Tuning an antibody Fv against a Saprospirales endonuclease domain

The starting design was an antibody Fv that sat with its heavy-chain CDR3 across a strand region of the target and its light-chain loops against the N-terminal helix. The target was an endonuclease domain-containing protein from Saprospirales, possibly just one domain of it. Every structure and binding outcome here was computed from a modeled interface, and none was measured. Numbering runs sequentially along each chain rather than by an antibody scheme.

Target: MSYKTVLELARWMRTNPTPAEQIFWSKVRNKKFYGLKFYRQYIIEHSNILGSKSFFISDFYCHQGKTIIEIDGDIHHYQMEYDQLREERLIEMEYNILRFENDLVLNNWNAVESELKRKLLL

Starting design: VH: QVQLLESGGGLVQPGRSLRLSCAASGFTLNNYYMHWVRQPPGKGLEWVSGSSPGGSSTVYADSVKGRFTISRDSAKNSLHLQMNSLRVEDTALYYCAKVDLFRILGVGKTWTFGIWGQGTMVTVSS VL: AIRMTQSPSSLSASVGDRVTITCRASQSIFDFLNWYQQKPGKAPNLLIYAADKLQSGVPSRFSGSGSGTDFTLTISSLQPEDFATYYCQQGIRDSTTFGGGTKVEIK

Co-folded model of the target and the binder:
């Protein structure tokens, strides 16, 4: 997928959020979460092999702790080996990856907030 | 073995209600996106409704909003569709389907229907 | 809602023919397009996900192509078991839509 197409997809996803993404964004936008800046559908170049670039779009990103935040509908449904290899590369690039289930974001923000504080503010 | 089994279909008059059930075996239904898809006799597939893991988020096709309610029963490992104010155009074979989310090259997730039940027939006629 | 238009609505072909079915989305769905096969009296089966990725157990004579708004399912050499109805489905979000279907019949 070309960089131009990745930009178009990220823009589309920002304007067509999932319900859990809407809730998360409502809690963290405008530096509402302890003054930290969050980005939605953040694009990361994770490889460049002979000028051939590959990208990842995170659900959310915070520069504090170089932290990628993924809101996943099913943490047991990681079925694509491409996703595993990409995660390993992101970790090698020193990104921290924090995952929340949709259900937790929708129904128990206090638990999400506690984990975000632990990861981002300590 | 992973299976979905729909039930609760039948013949009803317009304006009446039916409740469909989908029993899951071989997996924990509450951990997955689950959807209803219908097919009128001799016609194509039409998406009806979806439910997120845990049941906290639901989506509906415009044609059924306000009349149909998707829900889960975690104790019975089942998905349900409460169908109120039924119309003749709701006549269809109703499938339950399990969503598999496949990430595309790390940039997005595609909602696919990997496992389907056999369907339960709903006929709405006077 | 994103509209999905399939073409043709039906076709007749012989065993061994190359068959091509098209699907058009009303707006870009990038690569988030799935293909299903449905035989009479049976539930649909997933053939292809993410436009061009073959589901496990699906014969290699099936292939998908396209991105954005225009997509194609190809059967390189039609077999007797391939007489069925084929559906495309946009999977970009959980509020999804299907194409109208393409019935493939024996000539």
């Amino acid at each position: 997928m070309s960089y131009k197409t990745v930009l178009e997809l990220a823009r589309w996803m920002r304007t067509n959020p999932t319900p859990a993404e809407q809730i998360f964004w409502s809690k963290v936008r405008n530096k509402k979460f302890y003054g930290l800046k969050f980005y939605r559908q953040y694009i990361i170049e994770h490889s460049n092999i002979l000028g051939s670039k590959s990208f990842f779009i995170s659900d959310f990103y915070c520069h504090q702790g170089k932290t990628i935040i993924e809101i996943d509908g099913d943490i047991h449904h990681y079925q694509m080996e491409y996703d595993q290899l990409r995660e390993e590369r992101l970790i090698e690039m020193e990104y921290n990856i924090l995952r929340f289930e949709n259900d937790l974001v929708l129904n128990n923000w206090n638990a999400v907030e506690s984990e975000l504080k632990r990861k981002l503010l300590l | 073995q992973v299976q979905l089994l729909e039930s609760g279909g039948g013949l009803v008059q317009p304006g009446r209600s039916l409740r469909l059930s989908c029993a899951a075996s071989g997996f924990t239904l509450n951990n997955y996106y689950m959807h209803w898809v219908r097919q009128p006799p001799g016609k194509g597939l039409e998406w009806v409704s979806g439910s997120s893991p845990g049941g906290s988020s639901t989506v509906y096709a415009d044609s059924v909003k306000g009349r149909f309610t998707i829900s889960r029963d975690s104790a019975k490992n089942s998905l349900h569709l409460q169908m109120n104010s039924l119309r003749v155009e709701d006549t269809a074979l109703y499938y339950c389907a399990k969503v598999d989310l496949f990430r595309i090259l790390g940039v997005g997730k595609t909602w696919t229907f990997g496992i389907w039940g056999q369907g339960t027939m709903v006929t709405v006629s006077s | 809602a994103i509209r999905m238009t399939q073409s043709p609505s039906s076709l007749s072909a012989s065993v061994g023919d190359r068959v091509t079915i098209t699907c058009r989305a009303s707006q870009s769905i990038f690569d988030f397009l799935n293909w299903y096969q449905q035989k009479p009296g049976k539930a649909p089966n997933l053939l292809i996900y993410a436009a061009d990725k073959l589901q496990s157990g699906v014969p290699s004579r099936f292939s998908g192509s396209g991105s954005g708004t225009d997509f194609t399912l190809t059967i390189s050499s039609l077999q007797p078991e391939d007489f069925a109805t084929y559906y495309c489905q946009q999977g970009i979000r959980d509020s999804t839509t299907f194409g109208g279907g393409t019935k493939v019949e024996i000539k």

Heavy-chain R103 and K109 formed salt bridges with target E70 and D72, respectively. Heavy-chain G106 made a backbone-to-backbone hydrogen bond with target I57, and heavy-chain V107 lay against target M1, L9 and I57. Light-chain F30, F32 and I92 covered the helix around target L9 and W12, while light-chain R93 paired with target E21.

Against the target, the heavy-chain R103E variant was predicted to perform on par with the starting design. Reversing the charge broke the salt bridge to target E70 and put a carboxylate near target D83. However, the glutamate leaned on target Y82, and its backbone and that of heavy-chain F102 hydrogen-bonded to target Q79. Those gains may have offset the poorer electrostatics. The mutation was not kept.

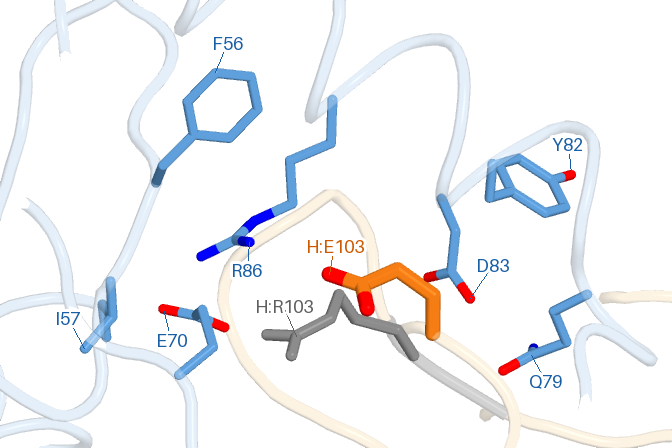
Heavy-chain R103E near target E70, Q79, Y82 and D83, with the old side chain gray, the new one orange and target residues blue. Each close-up shows one of several predicted models, with close polar atoms joined by dashes; the text follows the consensus of the predictions, so the two can differ.

Next came heavy-chain R103M/K109R, whose predicted binding was stronger than that of the starting design. Methionine reached target Q79 and Y82 as glutamate had, without bringing a negative charge toward target D83. The new arginine kept the salt bridge to target D72, despite lying near target R99. Heavy-chain L101 also met target D74, and the heavy-chain G106 backbone bonded to target R86. A neutral, flexible side chain plausibly suited heavy-chain position 103, though neither mutation was tested alone. Both were carried forward.

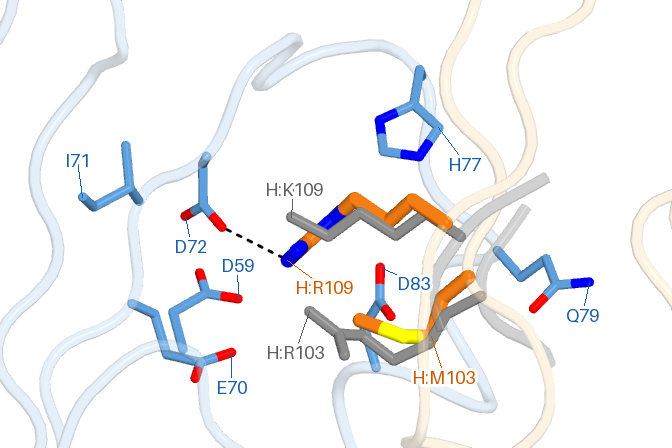
Heavy-chain R103M/K109R with target D59, E70, D72, Q79 and D83.

The variant with heavy-chain Y33F/P53A and light-chain F30Y underperformed the best design so far by a wide margin in predicted binding. Beforehand, heavy-chain Y33 had only grazed target T18, P19 and N102, heavy-chain P53 had rested on target N102, and light-chain F30 had covered target T5, E8, L9 and W12. The variant could not be placed reliably, so its contacts offered no explanation, and it was dropped.

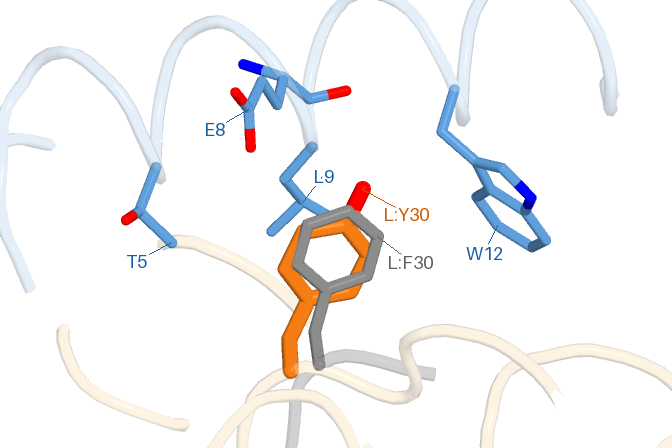
Light-chain F30Y beside target T5, E8, L9 and W12.

The heavy-chain Y32H/L101M variant was expected to bind far less strongly than the best design so far. The tyrosine had touched target D74 and H76, while the leucine had lain against target G73 and D74 and bonded through its backbone to target H77. Changing both may have spoiled the fit to that stretch, but no trustworthy arrangement emerged to confirm it. Neither mutation was kept.

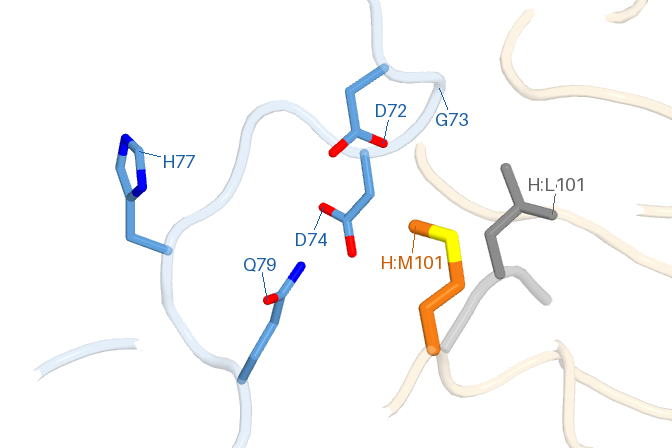
Heavy-chain L101M near target G73, D74 and H77.

Consider light-chain F30W, which improved predicted binding over the best design so far. Tryptophan retained the packing against target E8, L9 and W12, reached target M1, and hydrogen-bonded to the backbone of target T5. An indole offers a broader face than a phenyl ring, plus an NH donor, which likely suited this helix. Farther away, heavy-chain Y33 gained contacts with target P19 and N102, while heavy-chain L101 lost its packing against target D74. The mutation was carried forward.

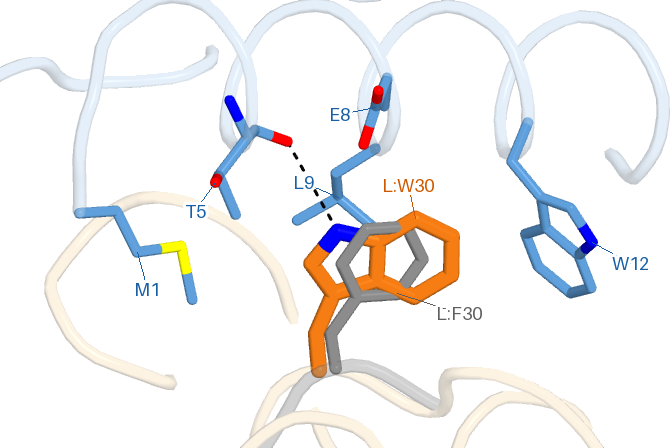
Light-chain F30W with target M1, T5, E8, L9 and W12.

With heavy-chain D100N and light-chain W30M/Y49S, predicted binding worsened sharply. Neutralizing heavy-chain D100 should have relieved its repulsion with target D74, but the variant also removed the tryptophan from the helix and the light-chain framework tyrosine from target Q79. Losing those rings may have outweighed any relief, although the complex was too uncertain to tell. The best design so far stood.

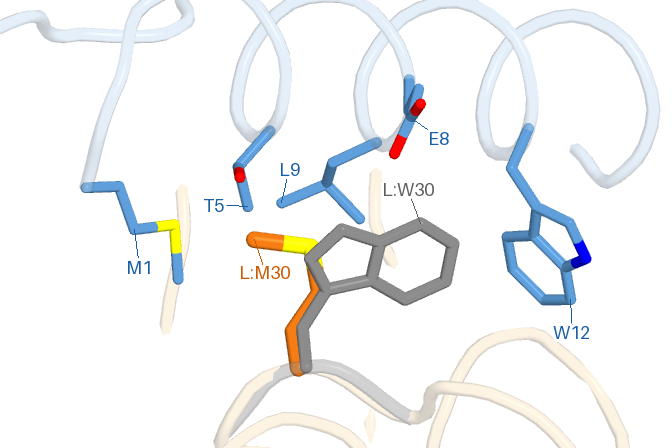
Light-chain W30M, laid onto the earlier design's pose, beside target T5, E8, L9 and W12.

Against the target, the heavy-chain M103F/L105Y variant was predicted to perform worse than the best design so far. Phenylalanine kept methionine's contact with target R86 and added target D83, but gave up the packing against target Y82 and the backbone bond to target Q79. The tyrosine merely preserved leucine's backbone bond to target Y82. A rigid ring may have fitted less well than methionine, though either mutation could have been responsible. Both were dropped.

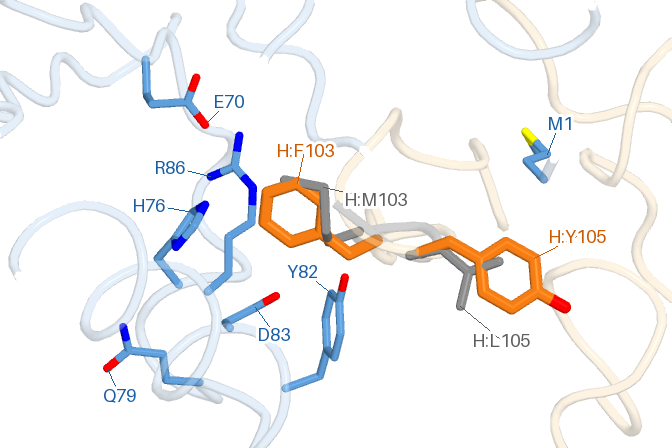
Heavy-chain M103F/L105Y near target Q79, Y82, D83 and R86.

For heavy-chain G54S with light-chain D31S/I92N, computed binding was much weaker than that of the best design so far. Heavy-chain G54 had only brushed target N107, light-chain D31 had touched target M1, and light-chain I92 had sat against target W12. A polar asparagine is plausibly a poorer partner for that ring than isoleucine, but without a dependable pose the cause stayed open. None was retained.

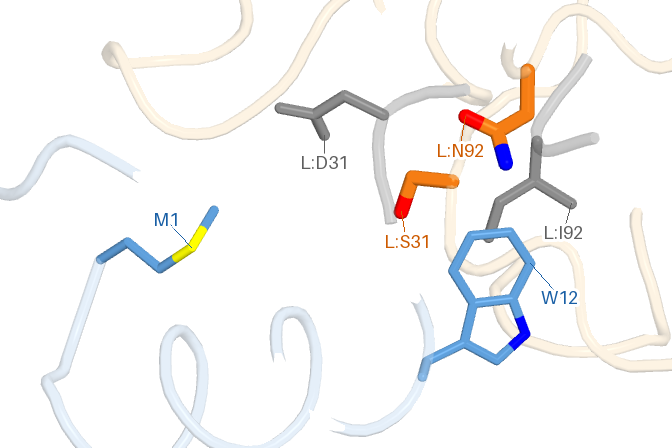
Light-chain D31S/I92N with target M1 and W12.

The heavy-chain Y32L/F102K/L105D variant outperformed the best design so far in predicted binding. The contacts did not explain why. The leucine had no steady partner where tyrosine had skimmed target D74 and H76. The lysine only grazed target Y78, where phenylalanine had packed against target Y78 and Q79. The aspartate traded a backbone bond to target Y82 for a faint touch on target F55 and F56. Heavy-chain N31 gained contact with target D103, but other contacts went, including the hydrogen bond from heavy-chain Y33 to target N102. All three mutations went forward together.

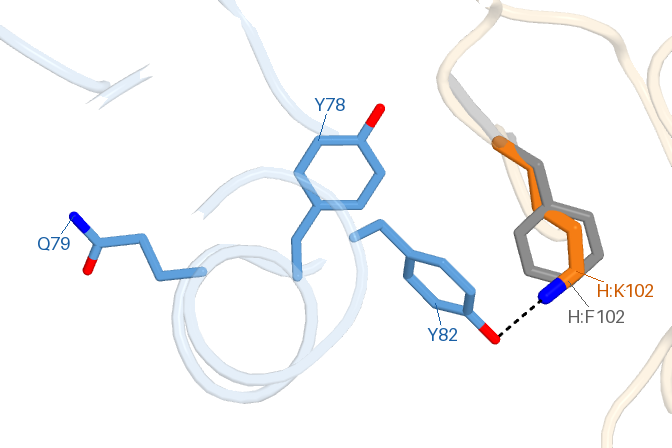
Heavy-chain F102K near target Y78, Q79 and Y82.

The heavy-chain G106I variant was expected to bind far less strongly than the best design so far. Isoleucine touched target F56 and kept the backbone bond to target R86, but the backbone pairing with target I57 disappeared, and heavy-chain M103 came off target R86. Glycine probably allowed a close approach or backbone shape that a branched side chain could not. The glycine stayed.

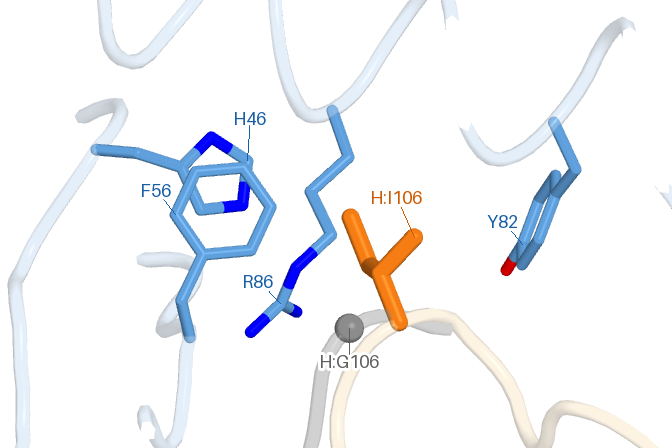
Heavy-chain G106I with target H46, F56, Y82 and R86.

Take heavy-chain P53G/R109K, which left predicted binding about level with the best design so far. By then the arginine bridged target D59, E70 and D72, whereas lysine reached only D72. Glycine gave up proline's packing against target D103 and L106 and its backbone bond to target N107. New hydrogen bonds from heavy-chain S52 and G54 to target D103, and from heavy-chain Y33 to target N102, may have compensated. The variant was not adopted.

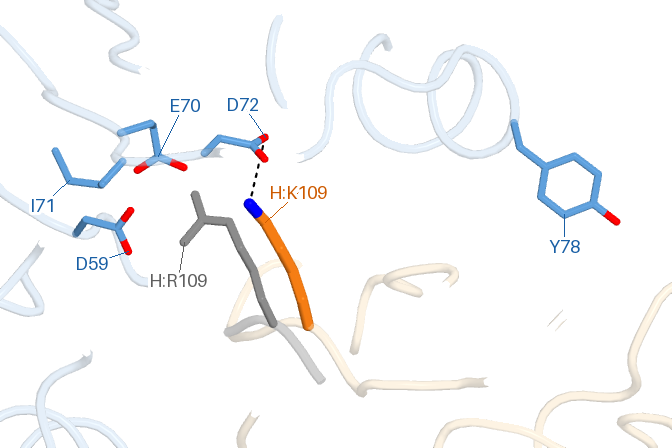
Heavy-chain R109K beside target D59, E70 and D72.

With heavy-chain P53G and light-chain Y49L, predicted binding worsened relative to the best design so far. Glycine again shed proline's contacts while its neighbors hydrogen-bonded to target D103. Leucine lost the tyrosine's slight touch on target Y82, and the Fv shifted on the target. Since heavy-chain P53G had been tolerated in another pairing, the framework mutation may have contributed, but it was not isolated. Both were dropped.

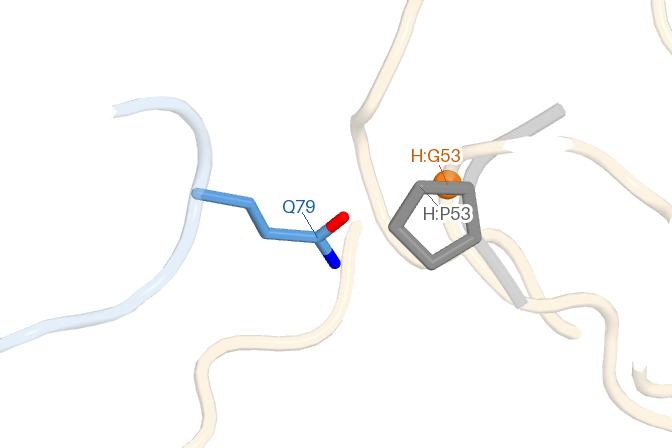
Heavy-chain P53G, with the old binder laid onto the new pose and target Q79 drawn.

Against the target, the heavy-chain V107K variant was predicted to perform on par with the best design so far. Lysine kept valine's contacts with target M1 and I57, exchanged target L9 for V6, F55 and F56, and hydrogen-bonded to the target F55 backbone. Its long aliphatic stem apparently stood in for valine, while the lost bond between heavy-chain G106 and target R86 may have canceled any gain. Valine was retained.

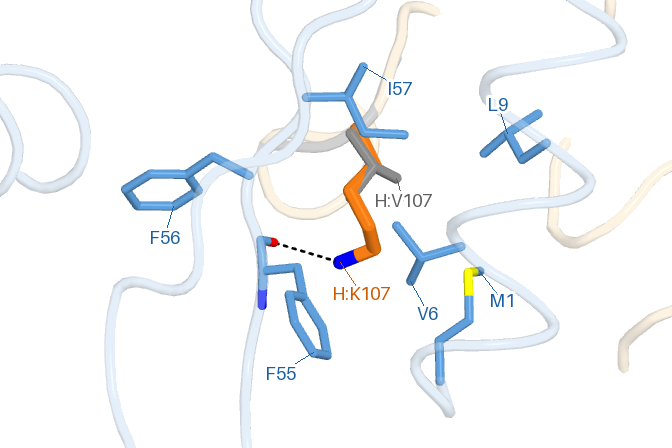
Heavy-chain V107K among target M1, V6, L9, F55, F56 and I57.

For heavy-chain R109F with light-chain W30F, computed binding was far weaker than that of the best design so far. The heavy-chain phenylalanine lost the salt bridges to target D59, E70 and D72 and lay against target I75, Q79 and Y82 in a shifted pose. The light-chain phenylalanine still covered the helix but could not hydrogen-bond to target T5. That reversal undid an earlier gain, and leaving the acidic cluster without its partner probably added to the cost. Neither was kept.

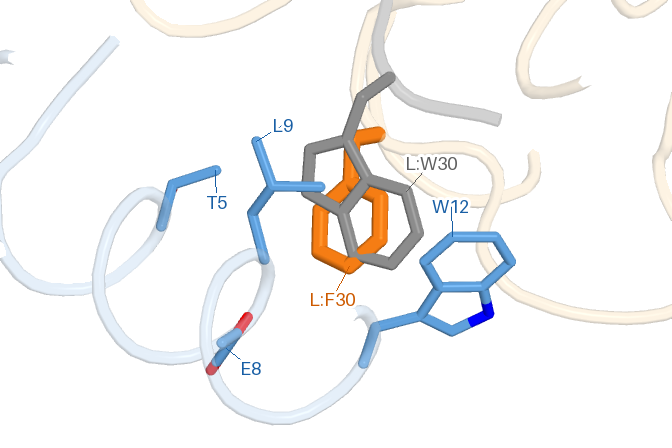
Light-chain W30F beside target T5, E8, L9 and W12.

The heavy-chain V107K/R109K variant paralleled the best design so far in predicted binding. Heavy-chain K107 again bonded to the target F55 backbone, and this time heavy-chain K109 matched arginine's salt bridges to target D59, E70 and D72. Heavy-chain M103 and G106 lost their contacts with target R86. Either cation therefore seemed able to serve the acidic cluster. The variant was not adopted.

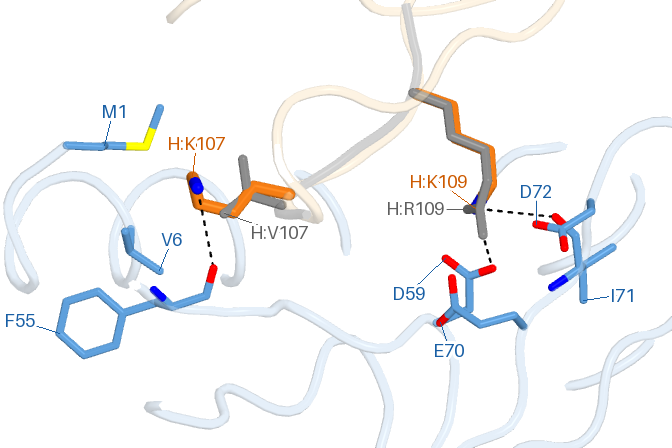
Heavy-chain V107K/R109K with target M1, F55, D59, E70 and D72.

The best design overall carried heavy-chain Y32L/F102K/R103M/L105D/K109R and light-chain F30W. It was predicted to bind far better than the start, with a confidently modeled interface.

Final design: VH: QVQLLESGGGLVQPGRSLRLSCAASGFTLNNLYMHWVRQPPGKGLEWVSGSSPGGSSTVYADSVKGRFTISRDSAKNSLHLQMNSLRVEDTALYYCAKVDLKMIDGVGRTWTFGIWGQGTMVTVSS VL: AIRMTQSPSSLSASVGDRVTITCRASQSIWDFLNWYQQKPGKAPNLLIYAADKLQSGVPSRFSGSGSGTDFTLTISSLQPEDFATYYCQQGIRDSTTFGGGTKVEIK

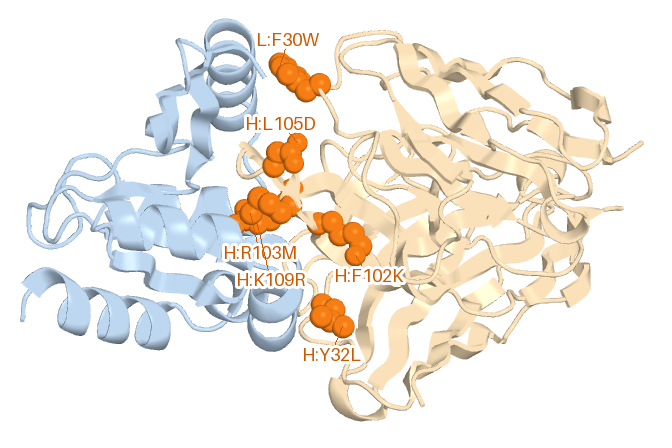
The whole final complex, with the target pale blue, the binder pale orange and side chains that differ from the start as orange spheres.

For this target, the predictions favored a broad aromatic on the N-terminal helix. Tryptophan at light-chain position 30 was the only gain traced to a single mutation. Around it, light-chain F32 and I92 covered target L9 and W12, and light-chain R93 paired with target E21. Elsewhere, heavy-chain N31, Y33, P53 and S57 met the patch formed by target P19, N102, D103 and L106.

In the heavy-chain CDR3, the predictions favored glycine at 106 for backbone pairing with target I57, and arginine or lysine at 109 for target D59, E70 and D72. Heavy-chain position 107 accepted the aliphatic surface of either valine or lysine. Heavy-chain M103, and the set of L32, K102 and D105, were favored only as parts of combinations. The models argued against bulk at heavy-chain position 106 and, less directly, against removing the charge at heavy-chain position 109 or stripping aromatic and hydrophobic cover from the target helix.